# Mutating an antibody Fv against an FxLYD domain-containing protein

The target is the FxLYD domain-containing protein from Erwiniaceae.

Target sequence: MKKIFTGVMLGLIVASTGAYADVNNPHAKVTDLHTAKDSNGISYVDGLVQNTSDHVLTMMAVKVNLLKNGVVVADTIGMAQNIQPEQSWKLHAAYPDTDKPDTFQVTEVMTLPH

Starting antibody Fv, VH and VL, each numbered sequentially from its first residue: VH: DVQLQESGPSLVKPSQTLSLTCSVTGDSITNDYWSWIRKFPGNRLEYMGYVPSDGFTYYNPSLKSRISITRDTSKNQYYLDLNSVTTEDTATYYCANGFGAYWGQGTLVTVSA VL: DIVLTQSPATLSVTPGNSVSLSCRASQSVSSRLHWYQQKSHESPRLLIKFASESLSGIPSRFSGSGSGTDFTLSINSVETEDFGMYFCQQSASALYTFGGGTKLEIK

Backbone model:
Amino acid sequence: MKKIFTGVMLGLIVASTGAYADVNNPHAKVTDLHTAKDSNGISYVDGLVQNTSDHVLTMMAVKVNLLKNGVVVADTIGMAQNIQPEQSWKLHAAYPDTDKPDTFQVTEVMTLPH
Amino acid sequence: DVQLQESGPSLVKPSQTLSLTCSVTGDSITNDYWSWIRKFPGNRLEYMGYVPSDGFTYYNPSLKSRISITRDTSKNQYYLDLNSVTTEDTATYYCANGFGAYWGQGTLVTVSA
Amino acid sequence: DIVLTQSPATLSVTPGNSVSLSCRASQSVSSRLHWYQQKSHESPRLLIKFASESLSGIPSRFSGSGSGTDFTLSINSVETEDFGMYFCQQSASALYTFGGGTKLEIK
């Protein structure tokens, strides 16, 4: 018998049959995620996104939900193009904050090509 | 207190390159995205493109073959080069931060023989 | 490209009256629609972000509403300093676009 369970780590199994989900994209590393507000009161999701593949990614994108008490109240996306292997870029994605979200969750990390 | 100021020529001849500078004070240009926007006679605004703090520069597809937006982080400046201008490129040119909360005062550039 | 159609092109109003300015998008922009004011000889000024969120220092007589394709900027009790151009702008696609503007002028 095997421990398929040791191969089932939290966050590793996000795909359903016939679908693709890339919250845990092997070609990207997302770190330092936090929210910030600028002097004009514009709210951002900030972070650092690295191309961890061995080739140029012509596009990278990070989709984020903003939540208030576990309910999605907004979403945002940050994008960058032509990121060299091992190169990082700053996520700086503005979001609407009228509903005063208290947390966020990355829902998709996209790369092209794979 | 973030401030932006455009500088460059006010008159450019057809077929030449229009080159503008945006000087940013009060914040580092590495902390935001930075854009060029122009306003034609008749009040039409056109988003020309932007440069992030690092990574990809985006260009309006209608300008893609003629436009370059670059930056110099040591001078805290970013630049517009628009090649092969025609009289249809006559406009007031603005620099702005990516979200559009801060704008320069604008500079009128006339393309005329 | 996402096309933003603003109407009316010109709106004449007596100070003290209220007005509504329309912006219609050619496809859904969700809430990623922003409103600018531009007075003569000035740079555009951001009034409303994300359809309905006022920037700090914007008079409360300005409000925004809408989602998807249909958006409205409302000005309650127009004041003489409010005359000028108003533009909507979308940030739902990589190519940001502006509406053609509405000129608010004294009647």

Every structure and every change in binding described here is computed by a model from predicted interfaces; none is measured.

## Round 1: VL p.Glu53Gln, p.Leu55Val and p.Ser93Leu

This round changes Glu53 and Leu55 in CDR-L2 and Ser93 in CDR-L3. Predicted binding is far weaker than that of the baseline, here the starting design, which therefore stays. In the baseline, VL Glu53 lies against target Pro96 and Thr98, and its side chain hydrogen-bonds to Thr98 and to the backbone of Asp97 and Thr98. Leu55 has only slight contact with target Asn40, and Ser93 has no lasting contact. The triple mutant gives no reliable pose, so its new contacts can't be read. Gln is polar like Glu but uncharged, and that loss of charge may matter; the round can't separate it from the other two mutations.

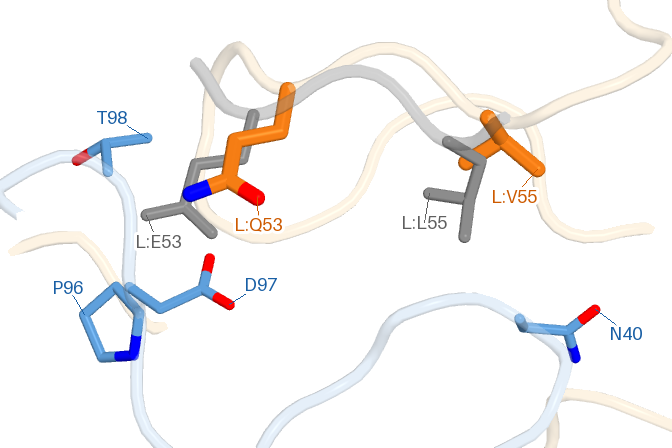
VL p.Glu53Gln and p.Leu55Val near target Asn40, Pro96, Asp97 and Thr98, with the old side chains in gray, the new ones in orange and the target in blue. Throughout, dashed lines are the polar contacts of just the one model drawn; the text goes by what most predictions agree on, which may be fewer bonds.

## Round 2: VH p.Gly55Gln and p.Tyr102His, VL p.Phe50Ile

The mutations fall in CDR-H2, CDR-H3 and CDR-L2. Together they are predicted to impair binding severely, and the baseline is unchanged. VH Tyr102 sits on target Asn40 and hydrogen-bonds to Ser39 and Asn40, while VL Phe50 covers Ala94, Tyr95 and Pro96. VH Gly55 makes no steady contact. The model can't place the mutant with confidence. One plausible reason is that Ile, lacking an aromatic ring, covers the Ala94 to Pro96 stretch less well than Phe, but His102 or Gln55 could be equally to blame.

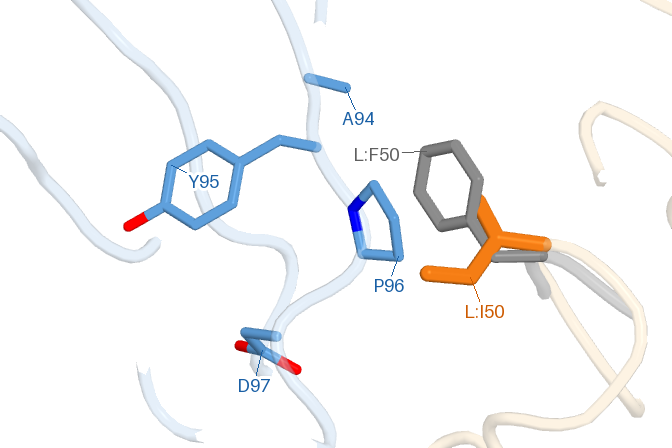
VL p.Phe50Ile, laid onto the earlier design's pose, near target Ala94, Tyr95, Pro96 and Asp97.

## Round 3: VH p.Thr30Tyr and p.Ser53Glu

Here a larger aromatic residue enters CDR-H1 and a negative charge enters CDR-H2. Affinity is expected to fall steeply, so the baseline stays. Both original residues only graze target Lys90. An acidic side chain near a lysine might look attractive on charge alone, yet the pair leaves the model without a dependable pose. The contacts don't explain why, and the two mutations can't be told apart.

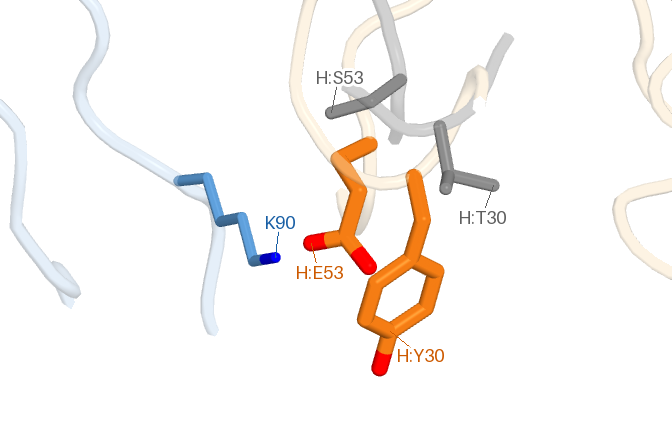
VH p.Thr30Tyr and p.Ser53Glu near target Lys90.

## Round 4: VH p.Tyr58Phe and VL p.Ala94Met

The first mutation removes a hydroxyl in CDR-H2; the second extends a short side chain in CDR-L3. Predicted binding is stronger, and this double mutant becomes the baseline. Neither original residue has a steady contact with the target. Afterward, VL Met94 lies against target Met79 and Gln81, and VH Phe58 lightly meets Gln81. The likely benefit is new nonpolar surface on this patch, though the round doesn't show how much each mutation contributes.

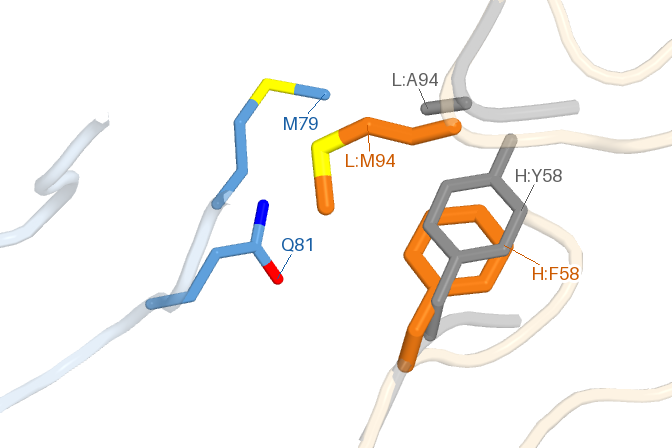
VL p.Ala94Met and VH p.Tyr58Phe near target Met79 and Gln81.

## Round 5: VH p.Phe58Leu and VL p.Arg32Lys

Both mutations look conservative: Leu58 in CDR-H2 stays nonpolar, and Lys32 in CDR-L1 stays positively charged. Even so, the pair is predicted to bind much more weakly, and the baseline holds. VH Phe58 has a light contact with target Gln81, and VL Arg32 has light contacts with Asp75, Thr76, Ile77 and Ala94. No trustworthy pose emerges for the mutant. Such modest contacts don't account for so large a drop, and neither mutation can be singled out.

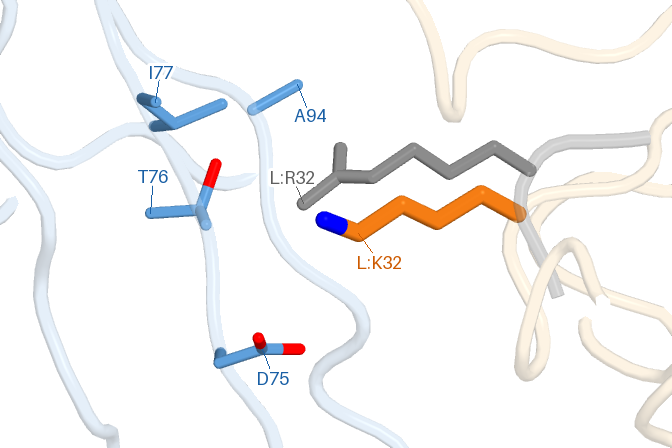
VL p.Arg32Lys near target Asp75, Thr76, Ile77 and Ala94.

## Round 6: VH p.Asn31Ser and p.Ala101His

One mutation shortens a polar side chain in CDR-H1, and the other puts a bulky ring in CDR-H3. The model expects a large loss of affinity, so neither is kept. This time the pose is readable. VH His101 still rests on target Asn40 and even adds a hydrogen bond to it, while Ser31 loses the slight contact that Asn31 had with His92. Elsewhere, VH Asp32 loses its hydrogen bond to His92 and Tyr102 loses one to Ser39, although Phe56 gains contact with Trp89. The larger His may disturb its neighbors, which would outweigh its own new bond.

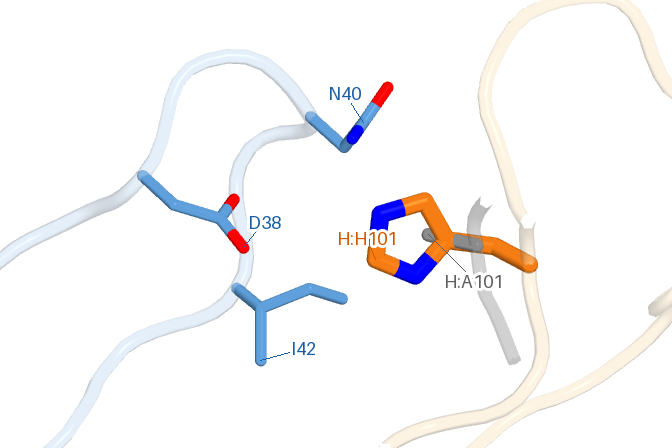
VH p.Ala101His near target Asp38, Asn40 and Ile42.

## Round 7: VL p.Leu55Met, p.Ala92Ser and p.Ser93Gly

This round returns to CDR-L2 with a longer, more flexible nonpolar side chain and makes two small changes in CDR-L3. Predicted binding is essentially unchanged, so the baseline stays as it is. VL Met55 now lies firmly against target Asn40 and Ile42, which Leu55 only brushed. Ser92 comes lightly near Met79, and residue 93 makes no steady contact either way. The better contact at position 55 brings no visible gain in this combination.

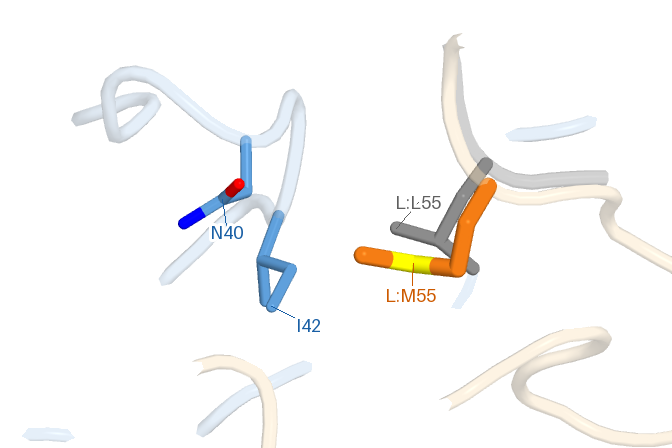
VL p.Leu55Met near target Asn40 and Ile42.

## Round 8: VH p.Asp32Gly and p.Phe56Tyr

The first mutation strips a charged side chain from CDR-H1; the second adds a hydroxyl to an aromatic ring in CDR-H2. Together they are predicted to weaken binding greatly, and the baseline remains. VH Asp32 hydrogen-bonds to target His92, a bond that Gly, with no side chain, can't replace. Tyr56 keeps the contact that Phe56 has with Ile83. Phe99 also loses its contact with Ala94, and Ala101 its contact with Asn40. The missing Asp32 side chain is a reasonable suspect, but Tyr56 isn't cleared.

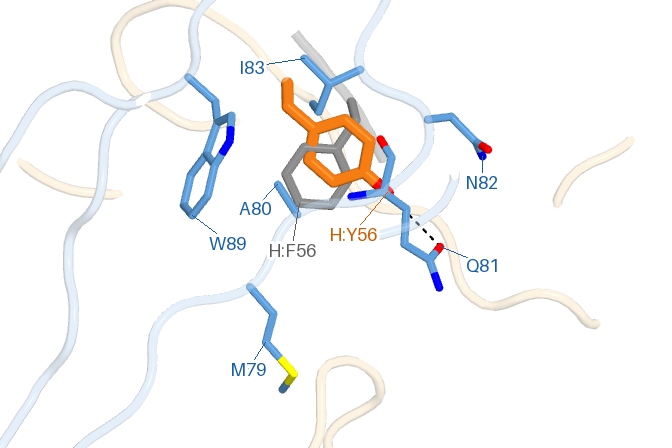
VH p.Phe56Tyr near target Met79, Ala80, Gln81, Asn82, Ile83 and Trp89.

## Round 9: VL p.Ser93Gly

This CDR-L3 mutation, seen earlier in a group, is now tested alone. It leaves predicted affinity about where it was, and the baseline doesn't change. Neither Ser93 nor Gly93 has a steady contact with the target, which fits the flat result. The model does show new contacts elsewhere: VH Asp54 meets Trp89 and hydrogen-bonds to the backbone of Lys90, and VH Phe56 meets Trp89. Extra contacts in a predicted pose evidently need not mean stronger predicted binding.

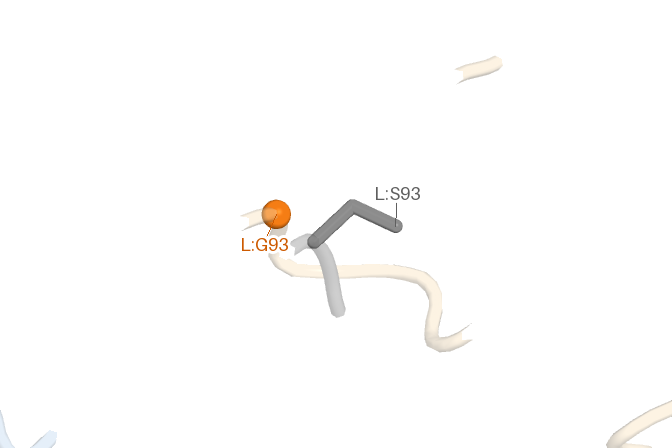
VL p.Ser93Gly, with no target residue close enough to be drawn.

## Round 10: VH p.Asn31Glu and VL p.Phe50Val

A negative charge enters CDR-H1, and a small branched side chain replaces the CDR-L2 phenylalanine. Predicted binding is much weaker, and the baseline is kept. VH Asn31 only skims target His92, whereas VL Phe50 covers Ala94, Tyr95 and Pro96. The model offers no confident placement for the mutant. Val is smaller than Phe and not aromatic, so lost coverage is again a plausible cause, as it was with Ile; again, a second mutation clouds the reading.

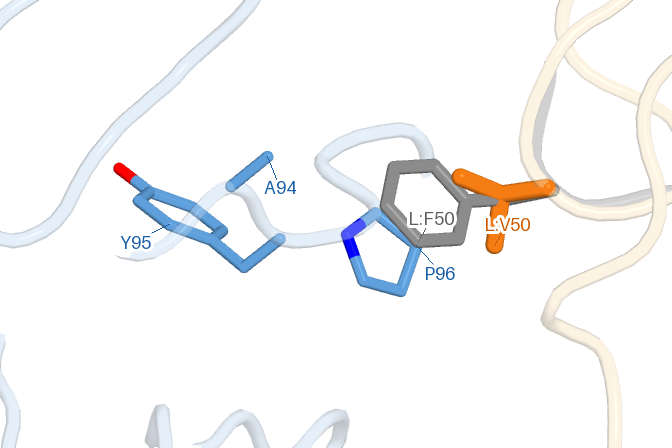
VL p.Phe50Val, laid onto the earlier design's pose, near target Ala94, Tyr95 and Pro96.

## Round 11: VH p.Ala101Gly, VL p.Leu55Met and p.Ser93Gly

This round joins the removal of a methyl group in CDR-H3 to two VL mutations met before. The combination is predicted to improve binding, and it becomes the baseline. VH Gly101 hydrogen-bonds through its own backbone to target Asn40, and VL Met55 again lies on Asn40 and Ile42. VH Tyr33 now bonds to the backbone of Lys90, Phe56 reaches Met79, and Tyr102 exchanges a bond to the Asn40 side chain for one to its backbone. The smaller Gly may let the loop sit closer to Asn40. Since the VL pair brought no gain in round 7, Gly101 probably matters, but it isn't tested alone.

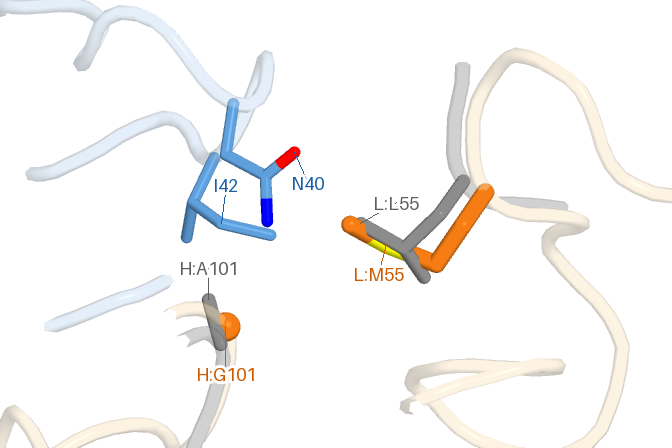
VL p.Leu55Met and VH p.Ala101Gly near target Asn40 and Ile42.

## Round 12: VL p.Met94Ser

A short polar side chain replaces the methionine in CDR-L3. This single mutation is predicted to reduce affinity sharply, so Met94 stays in the baseline. Met94 rests on target Met79 and Gln81; Ser94 makes no lasting contact, and VH Phe56 also loses its contact with Met79. Ser is probably too short and too polar to replace Met's nonpolar surface. With nothing else changed, the loss can be assigned to this position.

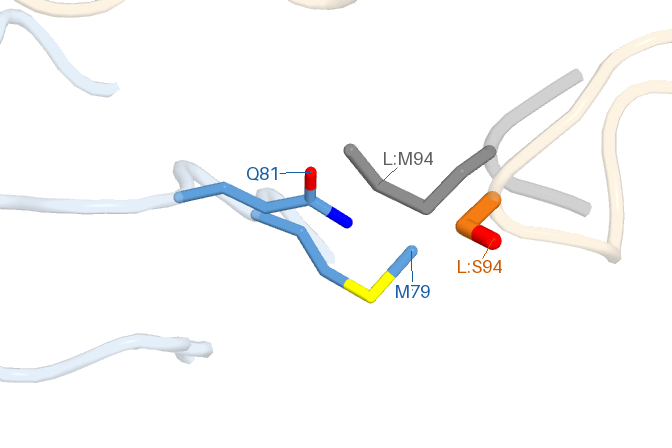
VL p.Met94Ser near target Met79 and Gln81.

## Round 13: VH p.Phe56Leu

In CDR-H2, a flexible aliphatic side chain replaces an aromatic ring. The model predicts stronger binding, and Leu56 joins the baseline. Phe56 sits against target Met79, Ala80 and Ile83; Leu56 keeps Ile83 but turns to Gln87 and Trp89. Nearby, VH Tyr33 gains contact with Lys90, and Ser53 gains a hydrogen bond to the Lys90 backbone. Leu is smaller yet still nonpolar, which may suit this patch while letting its neighbors settle closer.

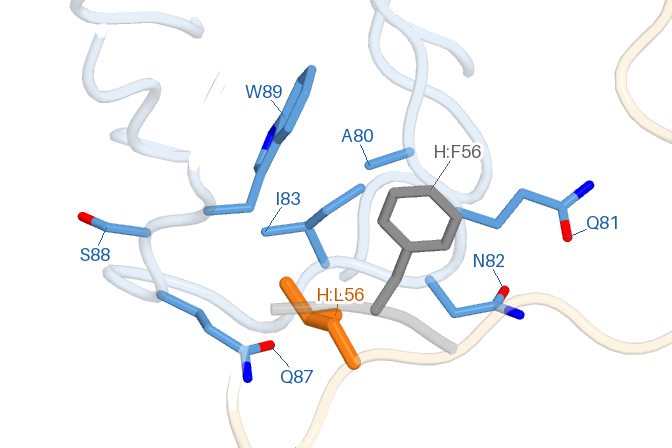
VH p.Phe56Leu near target Ala80, Gln81, Asn82, Ile83, Gln87, Ser88 and Trp89.

## Round 14: VH p.Phe58Gln

This CDR-H2 mutation trades an aromatic ring for a polar amide. Binding is predicted to be weaker, though the loss is less severe than in many other rounds, and the baseline keeps Phe58. Gln58 still lies against target Gln81, so the direct contact survives. VH Asp54 gains contacts with Trp89 and the Lys90 backbone, but Tyr33 loses its contact with Lys90, Ser53 its bond to the Lys90 backbone, and Tyr102 its contact with Asp38. The model seems to favor a nonpolar ring here over a polar chain.

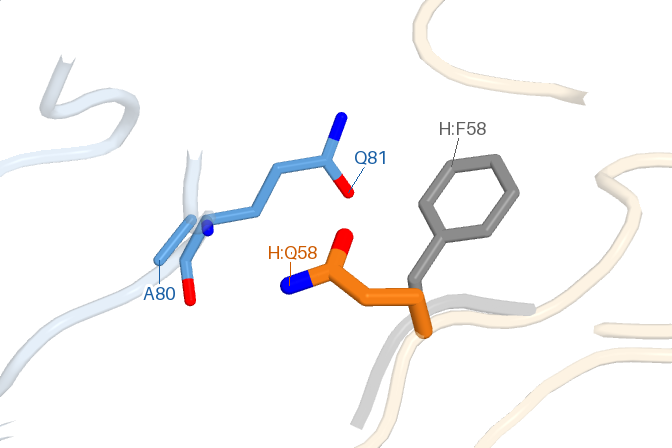
VH p.Phe58Gln near target Ala80 and Gln81.

## Round 15: VH p.Tyr33Lys and p.Phe58Tyr

A positive charge replaces an aromatic residue in CDR-H1, and position 58 returns to its original tyrosine. The pair is expected to bind far more weakly, and the baseline stands. VH Tyr33 rests on target Lys90 and His92 and hydrogen-bonds to the Lys90 backbone; Lys33 keeps no steady contact. Tyr58 still lies on Gln81. Repulsion between Lys33 and target Lys90 could contribute, and the loss of contact at position 33 makes it the likelier source, although the two mutations aren't separated.

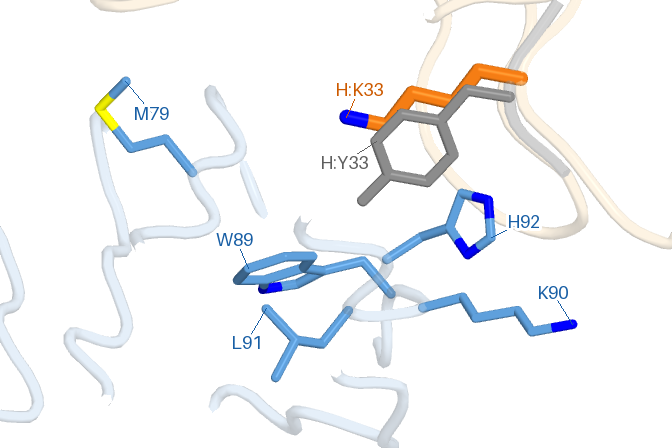
VH p.Tyr33Lys near target Met79, Trp89, Lys90, Leu91 and His92.

## Round 16: VL p.Met55Ser and p.Met94Phe

Both VL methionines change, one to a short polar residue in CDR-L2 and the other to an aromatic one in CDR-L3. Predicted binding drops a long way, and both methionines remain in the baseline. Met55 covers target Asn40 and Ile42, and Met94 covers Met79 and Gln81. The mutant yields no pose worth trusting. Ser55 gives up nonpolar surface, while Phe94 is nonpolar but more rigid than Met; either could be responsible.

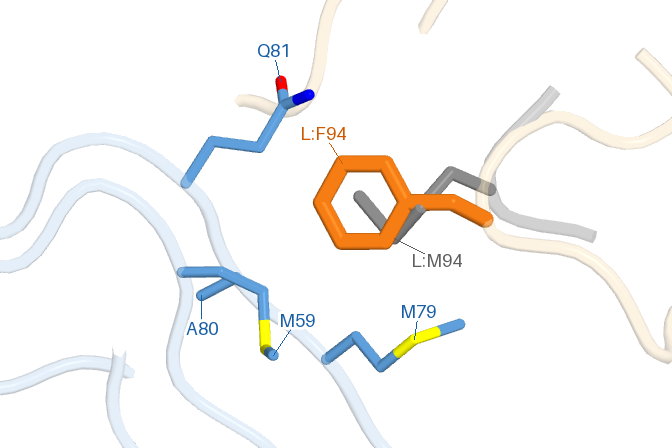
VL p.Met94Phe near target Met79 and Gln81.

## Round 17: VH p.Tyr102Arg

A long, positively charged side chain replaces the CDR-H3 tyrosine. Alone, this mutation is predicted to impair binding severely, and the baseline keeps Tyr102. The tyrosine lies against target Asp38 and Asn40 and hydrogen-bonds to Ser39 and to the backbone of Ser39 and Asn40. Arg102 only grazes Asn40, despite the acidic Asp38 nearby. VH Tyr33 and Ser53 also lose their contacts with Lys90. Charge attraction apparently doesn't make up for the lost aromatic ring and hydroxyl.

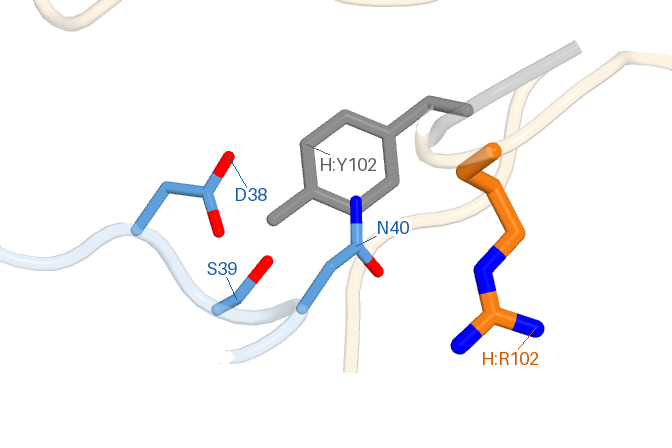
VH p.Tyr102Arg near target Asp38, Ser39 and Asn40.

## The final design

The best design is the baseline from round 13. It carries VH p.Phe56Leu, p.Tyr58Phe and p.Ala101Gly with VL p.Leu55Met, p.Ser93Gly and p.Ala94Met, and its predicted binding is far stronger than the starting design's.

Final Fv, VH and VL: VH: DVQLQESGPSLVKPSQTLSLTCSVTGDSITNDYWSWIRKFPGNRLEYMGYVPSDGLTFYNPSLKSRISITRDTSKNQYYLDLNSVTTEDTATYYCANGFGGYWGQGTLVTVSA VL: DIVLTQSPATLSVTPGNSVSLSCRASQSVSSRLHWYQQKSHESPRLLIKFASESMSGIPSRFSGSGSGTDFTLSINSVETEDFGMYFCQQSAGMLYTFGGGTKLEIK

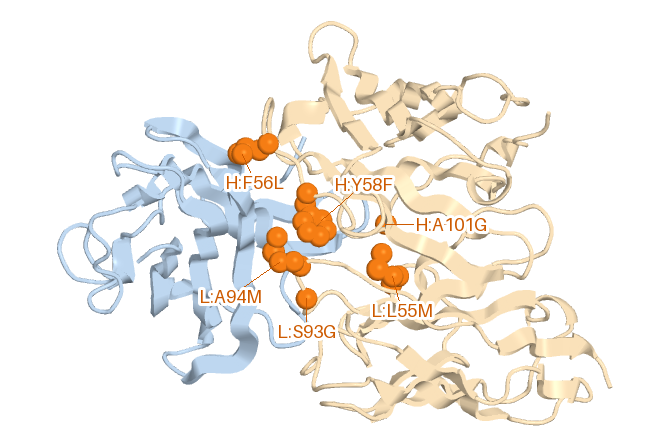
The whole final complex, with the target in pale blue, the binder in pale orange and the side chains that differ from the start as orange spheres.

## What this target wants from a binder

The predictions favor nonpolar side chains of the right shape over the target's Met79 to Trp89 region. VL position 94 wants Met: Ser alone costs a great deal, and Phe fails in a pair. VH position 56 favors Leu over Phe. VH position 58 favors Phe over Gln, while Leu and Tyr appear only in weaker pairs.

Around target Asp38 to Asn40, VH Tyr102 is the clearest requirement. Arg fails there alone, and His fails in a group. Beside it, a small residue at VH 101 looks best: Gly belongs to an improved combination and His to a poor one. VL Met55 offers good contact with Asn40 and Ile42, but its separate value is unproven.

At Lys90 and His92, the predictions support keeping VH Tyr33 for its ring and hydrogen bond, and Asp32 for its bond to His92, though each was changed only alongside another residue. At the target's Ala94 to Thr98 end, an aromatic VL Phe50 and an acidic Glu53 are the cautious choices, since their replacements appear only in weaker combinations. VL Lys49, which forms a salt bridge with Asp97, and VH Phe99, which covers Ile42 and Ala94, also belong to the final interface but were never varied.

What to avoid, then, is polar replacement of the nonpolar contacts at VL 94 and VH 58, bulk at VH 101, and a positive charge in place of VH Tyr102 or, less certainly, Tyr33. VL position 93 tolerates Gly but gains nothing from it alone.